# Designing a minibinder against Ramlibacter SenC

The target is the electron transporter SenC from Ramlibacter.

Target sequence: MLVNQDNVPVRFYEDLVRGRHVIAINFMYAQCSDICPSTTANLVRVQALLGERLGREVRMASISVDPERDTPNILKAYARTFGARSGWQFFTGRSKDITRLRRHLGAFERDPELDRDKTQHTGMVVYGNESRGRWGRVSALADPQRIFESITRWA

Starting minibinder sequence: NKKKKEKDFEDFELKFASFVHSMYVKYANKMSNKEAEEILELLEGLENLEKAAELLLKVMEKEGIDEKEIEKLKKLLEKYEEMKKEVQ

Modelled complex:
């Protein structure tokens, strides 16, 4: 169970993944000052490239890896700062639920100390179309056009 | 190459805004409610990123926060202002 920036409970599989759309997922946190400035800038450009397809054929989900500090209101402020439209949602939740989700999506490090480093999980976009059984990954630091092309391949 | 400079400025602006927001969240508990509200309003939709950064710097300097972070924010603000002039 996740909670979006409007404090609405959302189930990961049933509400975000299941369906005929592409879901593009990245991990972030609001206090991330090293890599997230670049990944956020890229996703803003991807949102622009998607245009009206965002919220229909493609949905974007940014999931916090620092849920104890990233309240729904903090994520809402983040979304407003960057002009995120309704097809791009930001999620917090319980730490254990987010860690389980990270591991299922392959955003983990085998070394426990590296896995605890929140910045180790913020450099990838995981995307997929569950109805087609197609999933992939692309660097969140890649050129925005490449991220856009990757996530729209299976739409 | 005005289009290249504009793209470079827009890219830097987004990165700078994200850094400012990260510092805002990190030090929000060191601000009055009035200070926090004012900075957030300036950040929203990048309404006035320069002013948001300036107010955040005042808070960080008043509270004696890490000088390395203060210096980094100052350098980024200087670069932002310089790049903005080049595209204006």
């Amino acid at each position: 169970m996740l909670v979006n920036q409007d404090n609405v409970p959302v189930r990961f599989y049933e509400d975000l993944v299941r369906g005929r759309h592409v879901i593009a997922i990245n991990f972030m946190y609001a206090q991330c000052s090293d890599i997230c400035p670049s990944t956020t800038a890229n996703l803003v450009r991807v949102q622009a490239l998607l245009g009206e397809r965002l919220g229909r054929e493609v949905r974007m989900a940014s999931i916090s890896v620092d849920p104890e500090r990233d309240t729904p209101n903090i994520l809402k402020a983040y979304a407003r700062t960057f002009g995120a439209r309704s097809g791009w949602q930001f999620f917090t939740g319980r730490s254990k639920d987010i860690t389980r989700l990270r591991r299922h999506l392959g955003a983990f490090e085998r070394d426990p100390e590296l896995d605890r480093d929140k910045t180790q999980h913020t450099g990838m976009v995981v995307y997929g179309n569950e109805s087609r059984g197609r999933w992939g990954r692309v660097s969140a630091l890649a050129d925005p056009q490449r991220i856009f092309e990757s996530i729209t391949r299976w739409a | 190459n005005k289009k290249k400079k504009e793209k470079d400025f827009e890219d830097f602006e987004l990165k700078f805004a994200s850094f400012v927001h990260s510092m805002y969240v990190k030090y929000a508990n060191k601000m009055s409610n009035k200070e926090a509200e004012e900075i957030l309003e300036l950040l929203e939709g990048l309404e006035n990123l320069e002013k948001a950064a300036e107010l955040l710097l005042k808070v960080m300097e008043k509270e004696g926060i890490d000088e390395k972070e203060i210096e980094k924010l100052k350098k980024l603000l200087e670069k932002y202002e310089e790049m903005k002039k080049e595209v204006q």

All structures and outcomes described here were computed, and none comes from a binding experiment.

## Variant 1: N29D

With N29D, in the binder's first helix, computed binding went up. Neither side chain held a lasting contact with the target. Elsewhere, binder S18 gained a hydrogen bond to target Y78, binder S22 to the backbone of target Q31, and the binder's L43 backbone to target T81, while binder V25 left target A30. The benefit may therefore have been indirect. This variant became the working design.

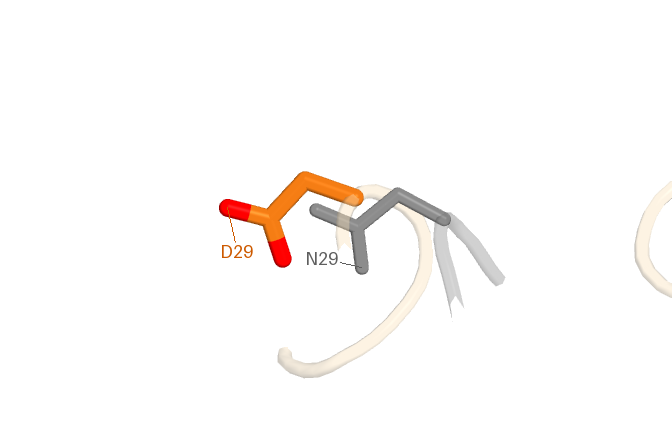
Close-up of N29D, with the old side chain gray and the new one orange; target residues, blue in these close-ups, are too distant to appear here. Dashes in these pictures mark polar contacts in a single prediction; the discussion ignores those that don't recur across predictions.

## Variant 2: V25G

V25G, also in helix 1, left computed binding essentially unchanged. The valine had rested against target Q31 and I74, whereas glycine made a backbone hydrogen bond to Q31. Binder S22 lost its own bond to that residue. These changes may have roughly balanced, and the working design kept V25.

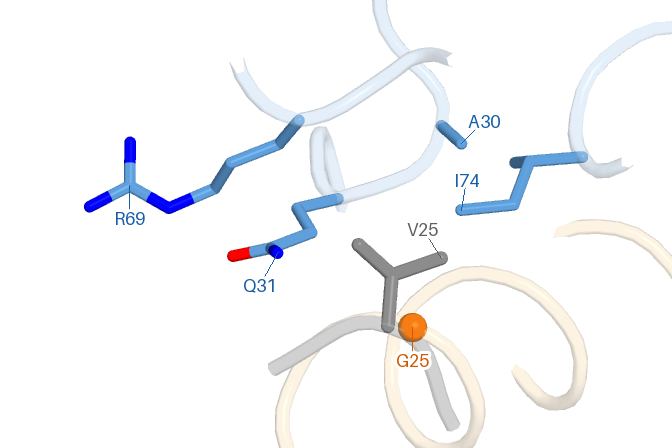
V25G with target A30, Q31, R69 and I74.

## Variant 3: L14W

Computed binding went down with L14W. On helix 1, the leucine lay against a hydrophobic patch formed by target A41, V44 and F82. Tryptophan reached the same residues, so the contacts alone did not explain the drop, although its double ring may have been too bulky to fit comfortably. The leucine stayed.

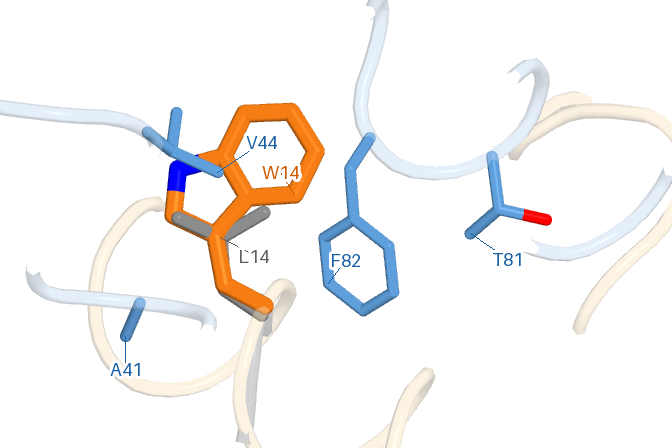
L14W with target A41, V44, T81 and F82.

## Variant 4: A17F

A17F sent computed binding sharply down. The alanine, about one helical turn beyond binder L14, had sat against target F82. With phenylalanine, the complex could not be modelled reliably, so its contacts were unknown. A space that suited a methyl group plausibly had no room for a ring, and A17 was retained.

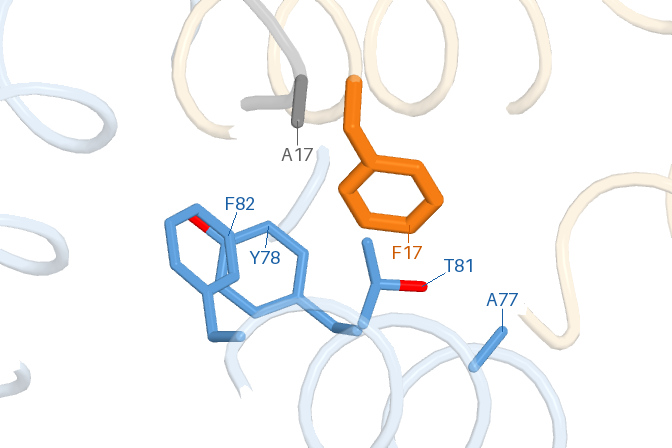
A17F with target A77, Y78, T81 and F82.

## Variant 5: L14F

With L14F, computed binding held steady. Phenylalanine covered target A41, V44 and F82, just as leucine had. Taken with L14W, this suggested that the patch could accept an aromatic side chain up to a certain size, without rewarding it. The working design kept L14.

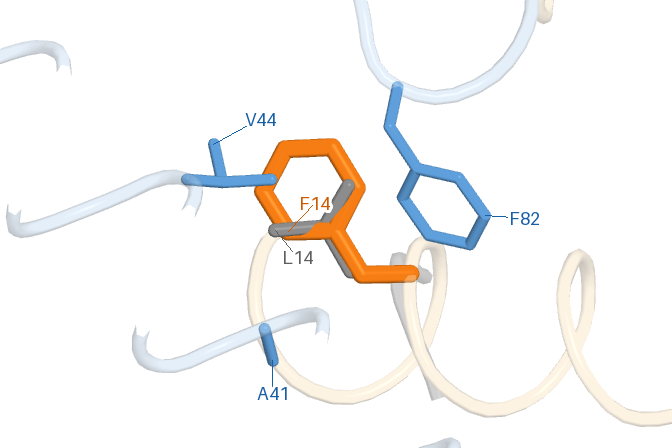
L14F with target A41, V44 and F82.

## Variant 6: F19A+L40F

Under F19A+L40F, computed binding went down steeply. Binder F19 in helix 1 had touched target S33, and binder L40 in helix 2 had touched target A77. The variant gave no trustworthy arrangement of the two proteins. Removing one ring could have cost packing, and adding the other could have caused crowding, but their effects could not be separated. Neither substitution was kept.

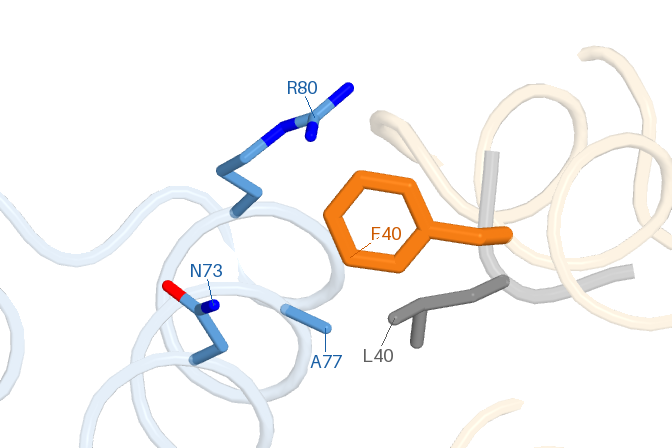
The L40F substitution of this pair, with target N73, A77 and R80.

## Variant 7: S22V

S22V brought computed binding far down. From helix 1, the serine had nestled against Q31 and S33 in a target loop, with a backbone hydrogen bond to A30 and a further bond to the Q31 backbone. The valine complex was too uncertain to interpret. Valine is branched close to the backbone and lacks a hydroxyl, so it may have fitted poorly against this polar loop. S22 remained.

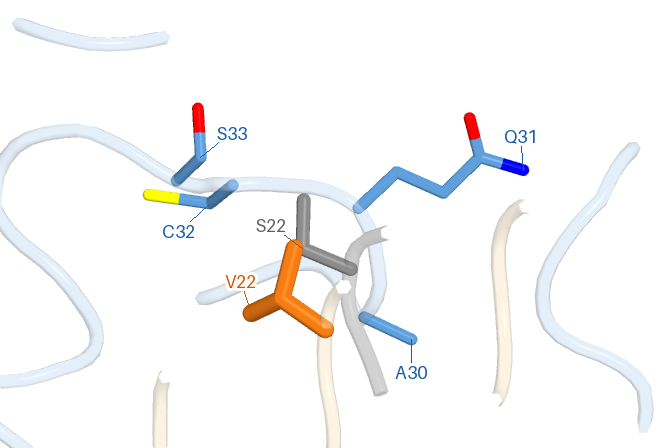
S22V with target A30, Q31, C32 and S33.

## Variant 8: H21F

Computed binding went up when H21F was introduced in helix 1. Histidine had contacted target A77, Y78 and T81 and hydrogen-bonded to T81. Phenylalanine gave up that bond but touched the same residues and also reached target A30. The bonds from binder S18 to target Y78 and from binder S22 to the target's Q31 backbone disappeared too.

A nonpolar ring among these largely hydrophobic neighbors was apparently worth more than the lost bonds. H21F joined N29D in the working design.

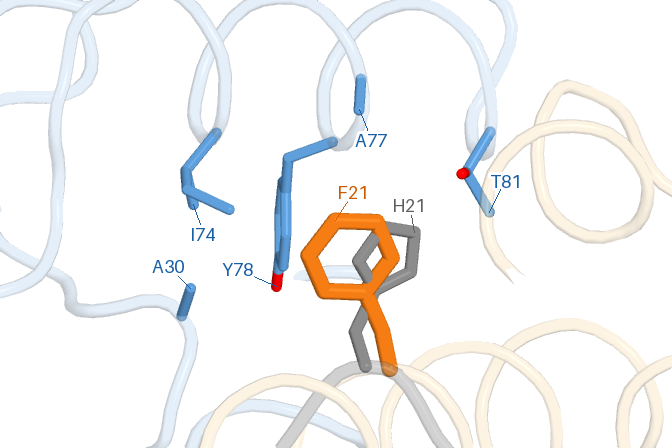
H21F with target A30, I74, A77, Y78 and T81.

## Variant 9: E86A

E86A made no appreciable difference to computed binding. The position lay in helix 4, near the binder's C terminus, and neither glutamate nor alanine engaged the target persistently. The charge there seemed to matter little to the interface, and the substitution was not adopted.

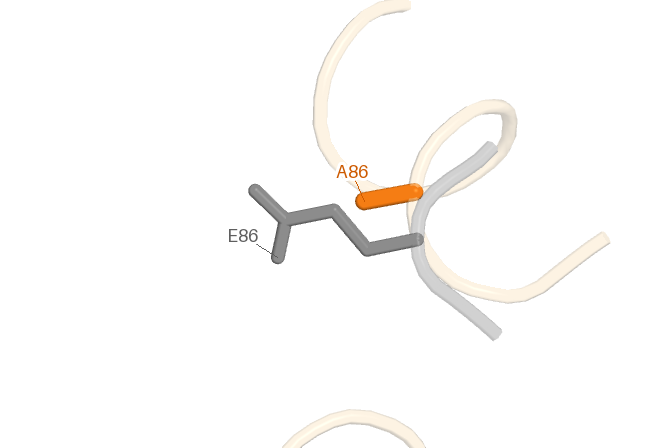
E86A, with no target residue near enough to be drawn.

## Variant 10: K15S

With K15S in helix 1, computed binding went down a long way. Lysine had stretched across target P37 and S38, while serine reached only P37. Binder F21 also lost touch with target T81. Lysine has a long hydrocarbon stem that can pack against a surface, and losing it may have unsettled the helix's placement, though a role for the charge was not excluded. K15 was kept.

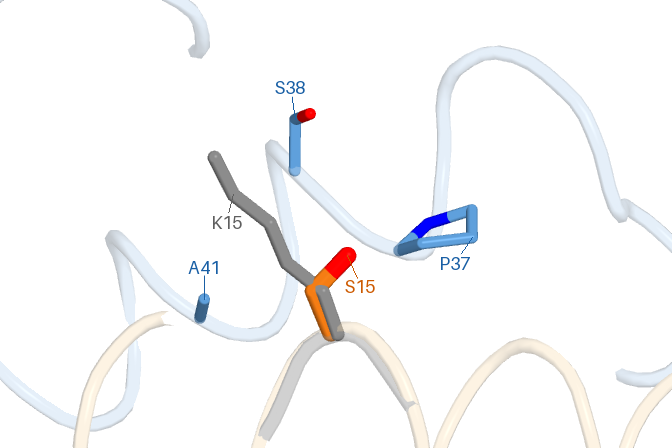
K15S with target P37, S38 and A41.

## Variant 11: F21L

F21L moved computed binding down. Leucine kept target Y78 and T81 and picked up F82, but lost A30 and A77. Binder S18 regained its hydrogen bond to target Y78, and binder V25 met target A30 and I74, yet these gains did not compensate. Since phenylalanine had outperformed both histidine and leucine, the site appeared to prefer a side chain that was both broad and nonpolar. F21 stayed.

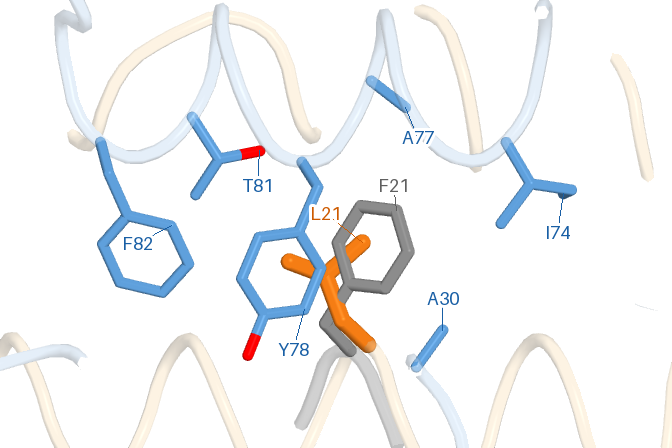
F21L with target A30, I74, A77, Y78, T81 and F82.

## Variant 12: S18A

S18A took computed binding up. Serine and alanine both sat against target P37 and F82, so no new contact accounted for the gain. In the working design, however, the serine no longer bonded to target Y78. Removing an unpaired hydroxyl from nonpolar surroundings probably helped, as might alanine's greater tendency to form a helix. The working design now carried N29D+H21F+S18A.

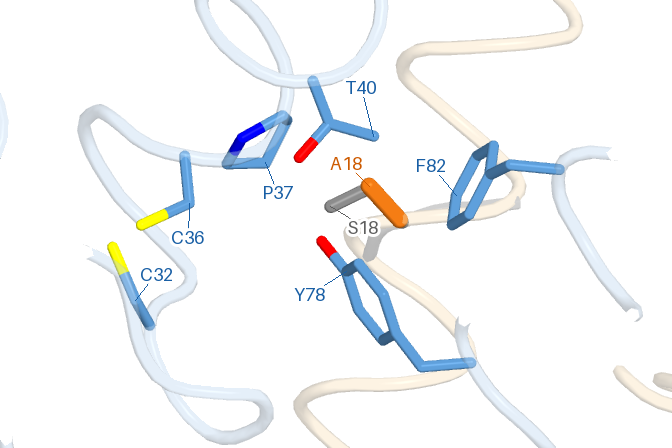
S18A with target C32, C36, P37, T40, Y78 and F82.

## Variant 13: S32T

Computed binding stayed about level with S32T. This binder position, in the loop following helix 1, had no sustained contact with the target as either serine or threonine. The extra methyl group presumably had little to act on, and the working design was left as it was.

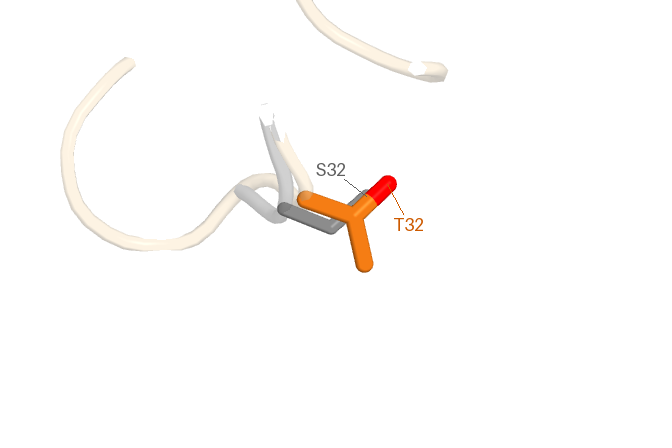
S32T, with no target residue within drawing range.

## Variant 14: E44V+L46D

E44V+L46D pushed computed binding down. Both positions lay in the binder loop after helix 2. Binder E44 had leaned on target R80 and formed a salt bridge with it; valine touched target A77 and R80 but could not pair with the charge. Binder L46 had grazed target T81, whereas aspartate made no lasting contact.

The backbone hydrogen bond from binder L43 to target T81 also vanished. The missing salt bridge was a plausible cause, but neither substitution was tested alone. Both were discarded.

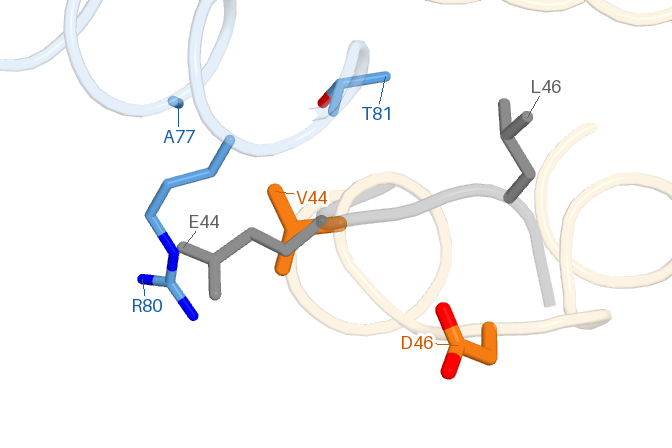
E44V+L46D with target A77, R80 and T81.

## Variant 15: S22E

After S22E, computed binding went down markedly. Glutamate still touched target Q31 and S33 and added a hydrogen bond to S33. Binder V25 gained target I74, but binder F19 came away from target S33. With both nonpolar valine and charged glutamate faring badly at position 22, limited space was a reasonable shared explanation. The serine was retained.

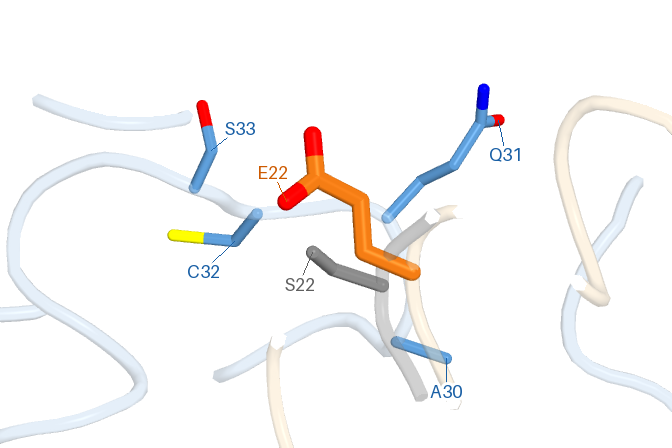
S22E with target A30, Q31, C32 and S33.

## Variant 16: G45S

G45S had little effect on computed binding. In the working design, this loop glycine only brushed target R80 and T81, and serine held no regular contact with the target. So slight an interaction seemed dispensable, but serine offered no advantage and G45 stayed.

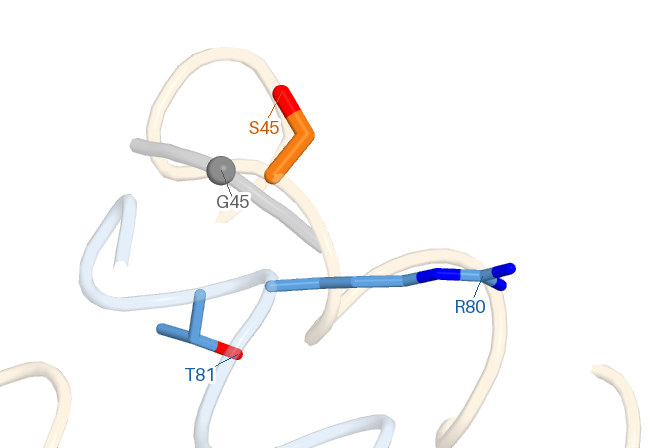
G45S with target R80 and T81.

## Variant 17: L14W

When L14W was tried on the working design that now included F21 and A18, computed binding went down heavily. Tryptophan again shared leucine's neighbors, target A41, V44 and F82, leaving the loss unexplained by contacts. The repeated decline supported the idea of a size limit at this patch, and L14 was kept.

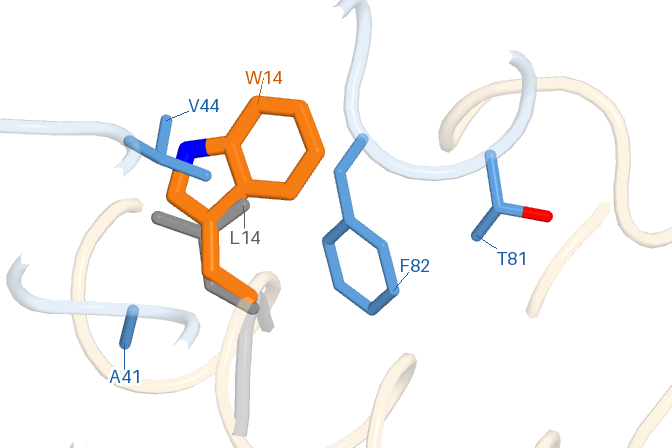
L14W in the later working design, with target A41, V44, T81 and F82.

## Variant 18: A36K+E44D

With A36K+E44D, computed binding went up. Binder position 36, in helix 2, had no stable target contact before or after. At binder position 44, the shorter aspartate preserved the salt bridge to target R80 while giving up glutamate's packing against it. A less flexible acid may have held the charge pair more economically, or the lysine may have helped indirectly. Neither could be credited alone, and both entered the working design.

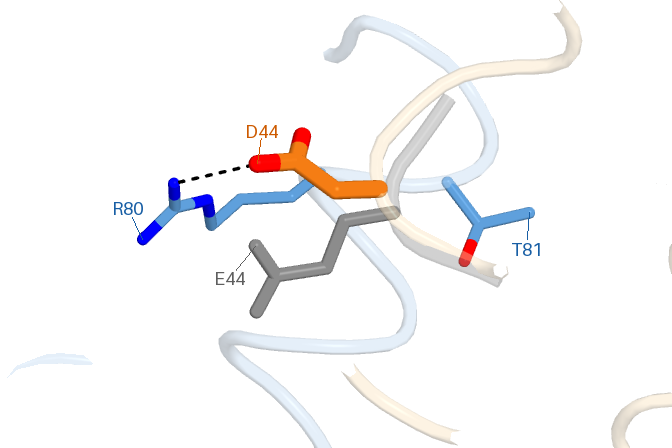
The E44D substitution of this pair, with target R80 and T81.

## The final design and what SenC asks of a binder

The best design overall carried S18A+H21F+N29D+A36K+E44D. Its computed binding was far above that of the starting design, and its interface was predicted with confidence.

Final sequence: NKKKKEKDFEDFELKFAAFVFSMYVKYADKMSNKEKEEILELLDGLENLEKAAELLLKVMEKEGIDEKEIEKLKKLLEKYEEMKKEVQ

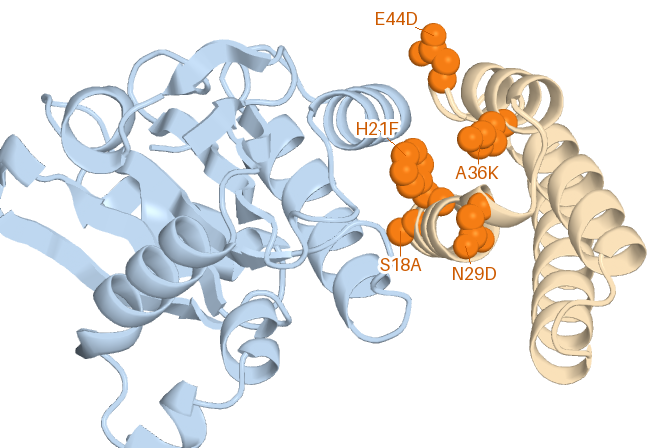
The whole final complex, with the target pale blue, the binder pale orange and side chains that differ from the start shown as orange spheres.

The predictions favored a closely fitted first helix. On the binder, that meant leucine or phenylalanine at 14 against target A41, V44 and F82, alanines at 17 and 18 beside target F82, and phenylalanine at 21 against target A30, A77 and Y78. They also favored a long lysine at binder position 15 across target P37 and S38, and a small serine at 22 beside target Q31 and S33. Binder F19 and L40 were best preserved, though they were only changed together.

Around this core, the final model paired binder D44 with target R80, and the backbones of binder L43 and G45 bonded to target T81 and R80, respectively. Binder E10 formed a salt bridge with target R45, although that position was never varied. Aspartate at binder position 29 was favored without direct contact, while the substitutions tried at 25, 32, 45 and 86 mattered little.

The predictions argued against tryptophan at binder position 14, phenylalanine at 17, valine or glutamate at 22, shortening K15 to serine and, less certainly, removing the acid at 44. Overall, they favored side chains matched to the available space, even at the cost of a hydrogen bond.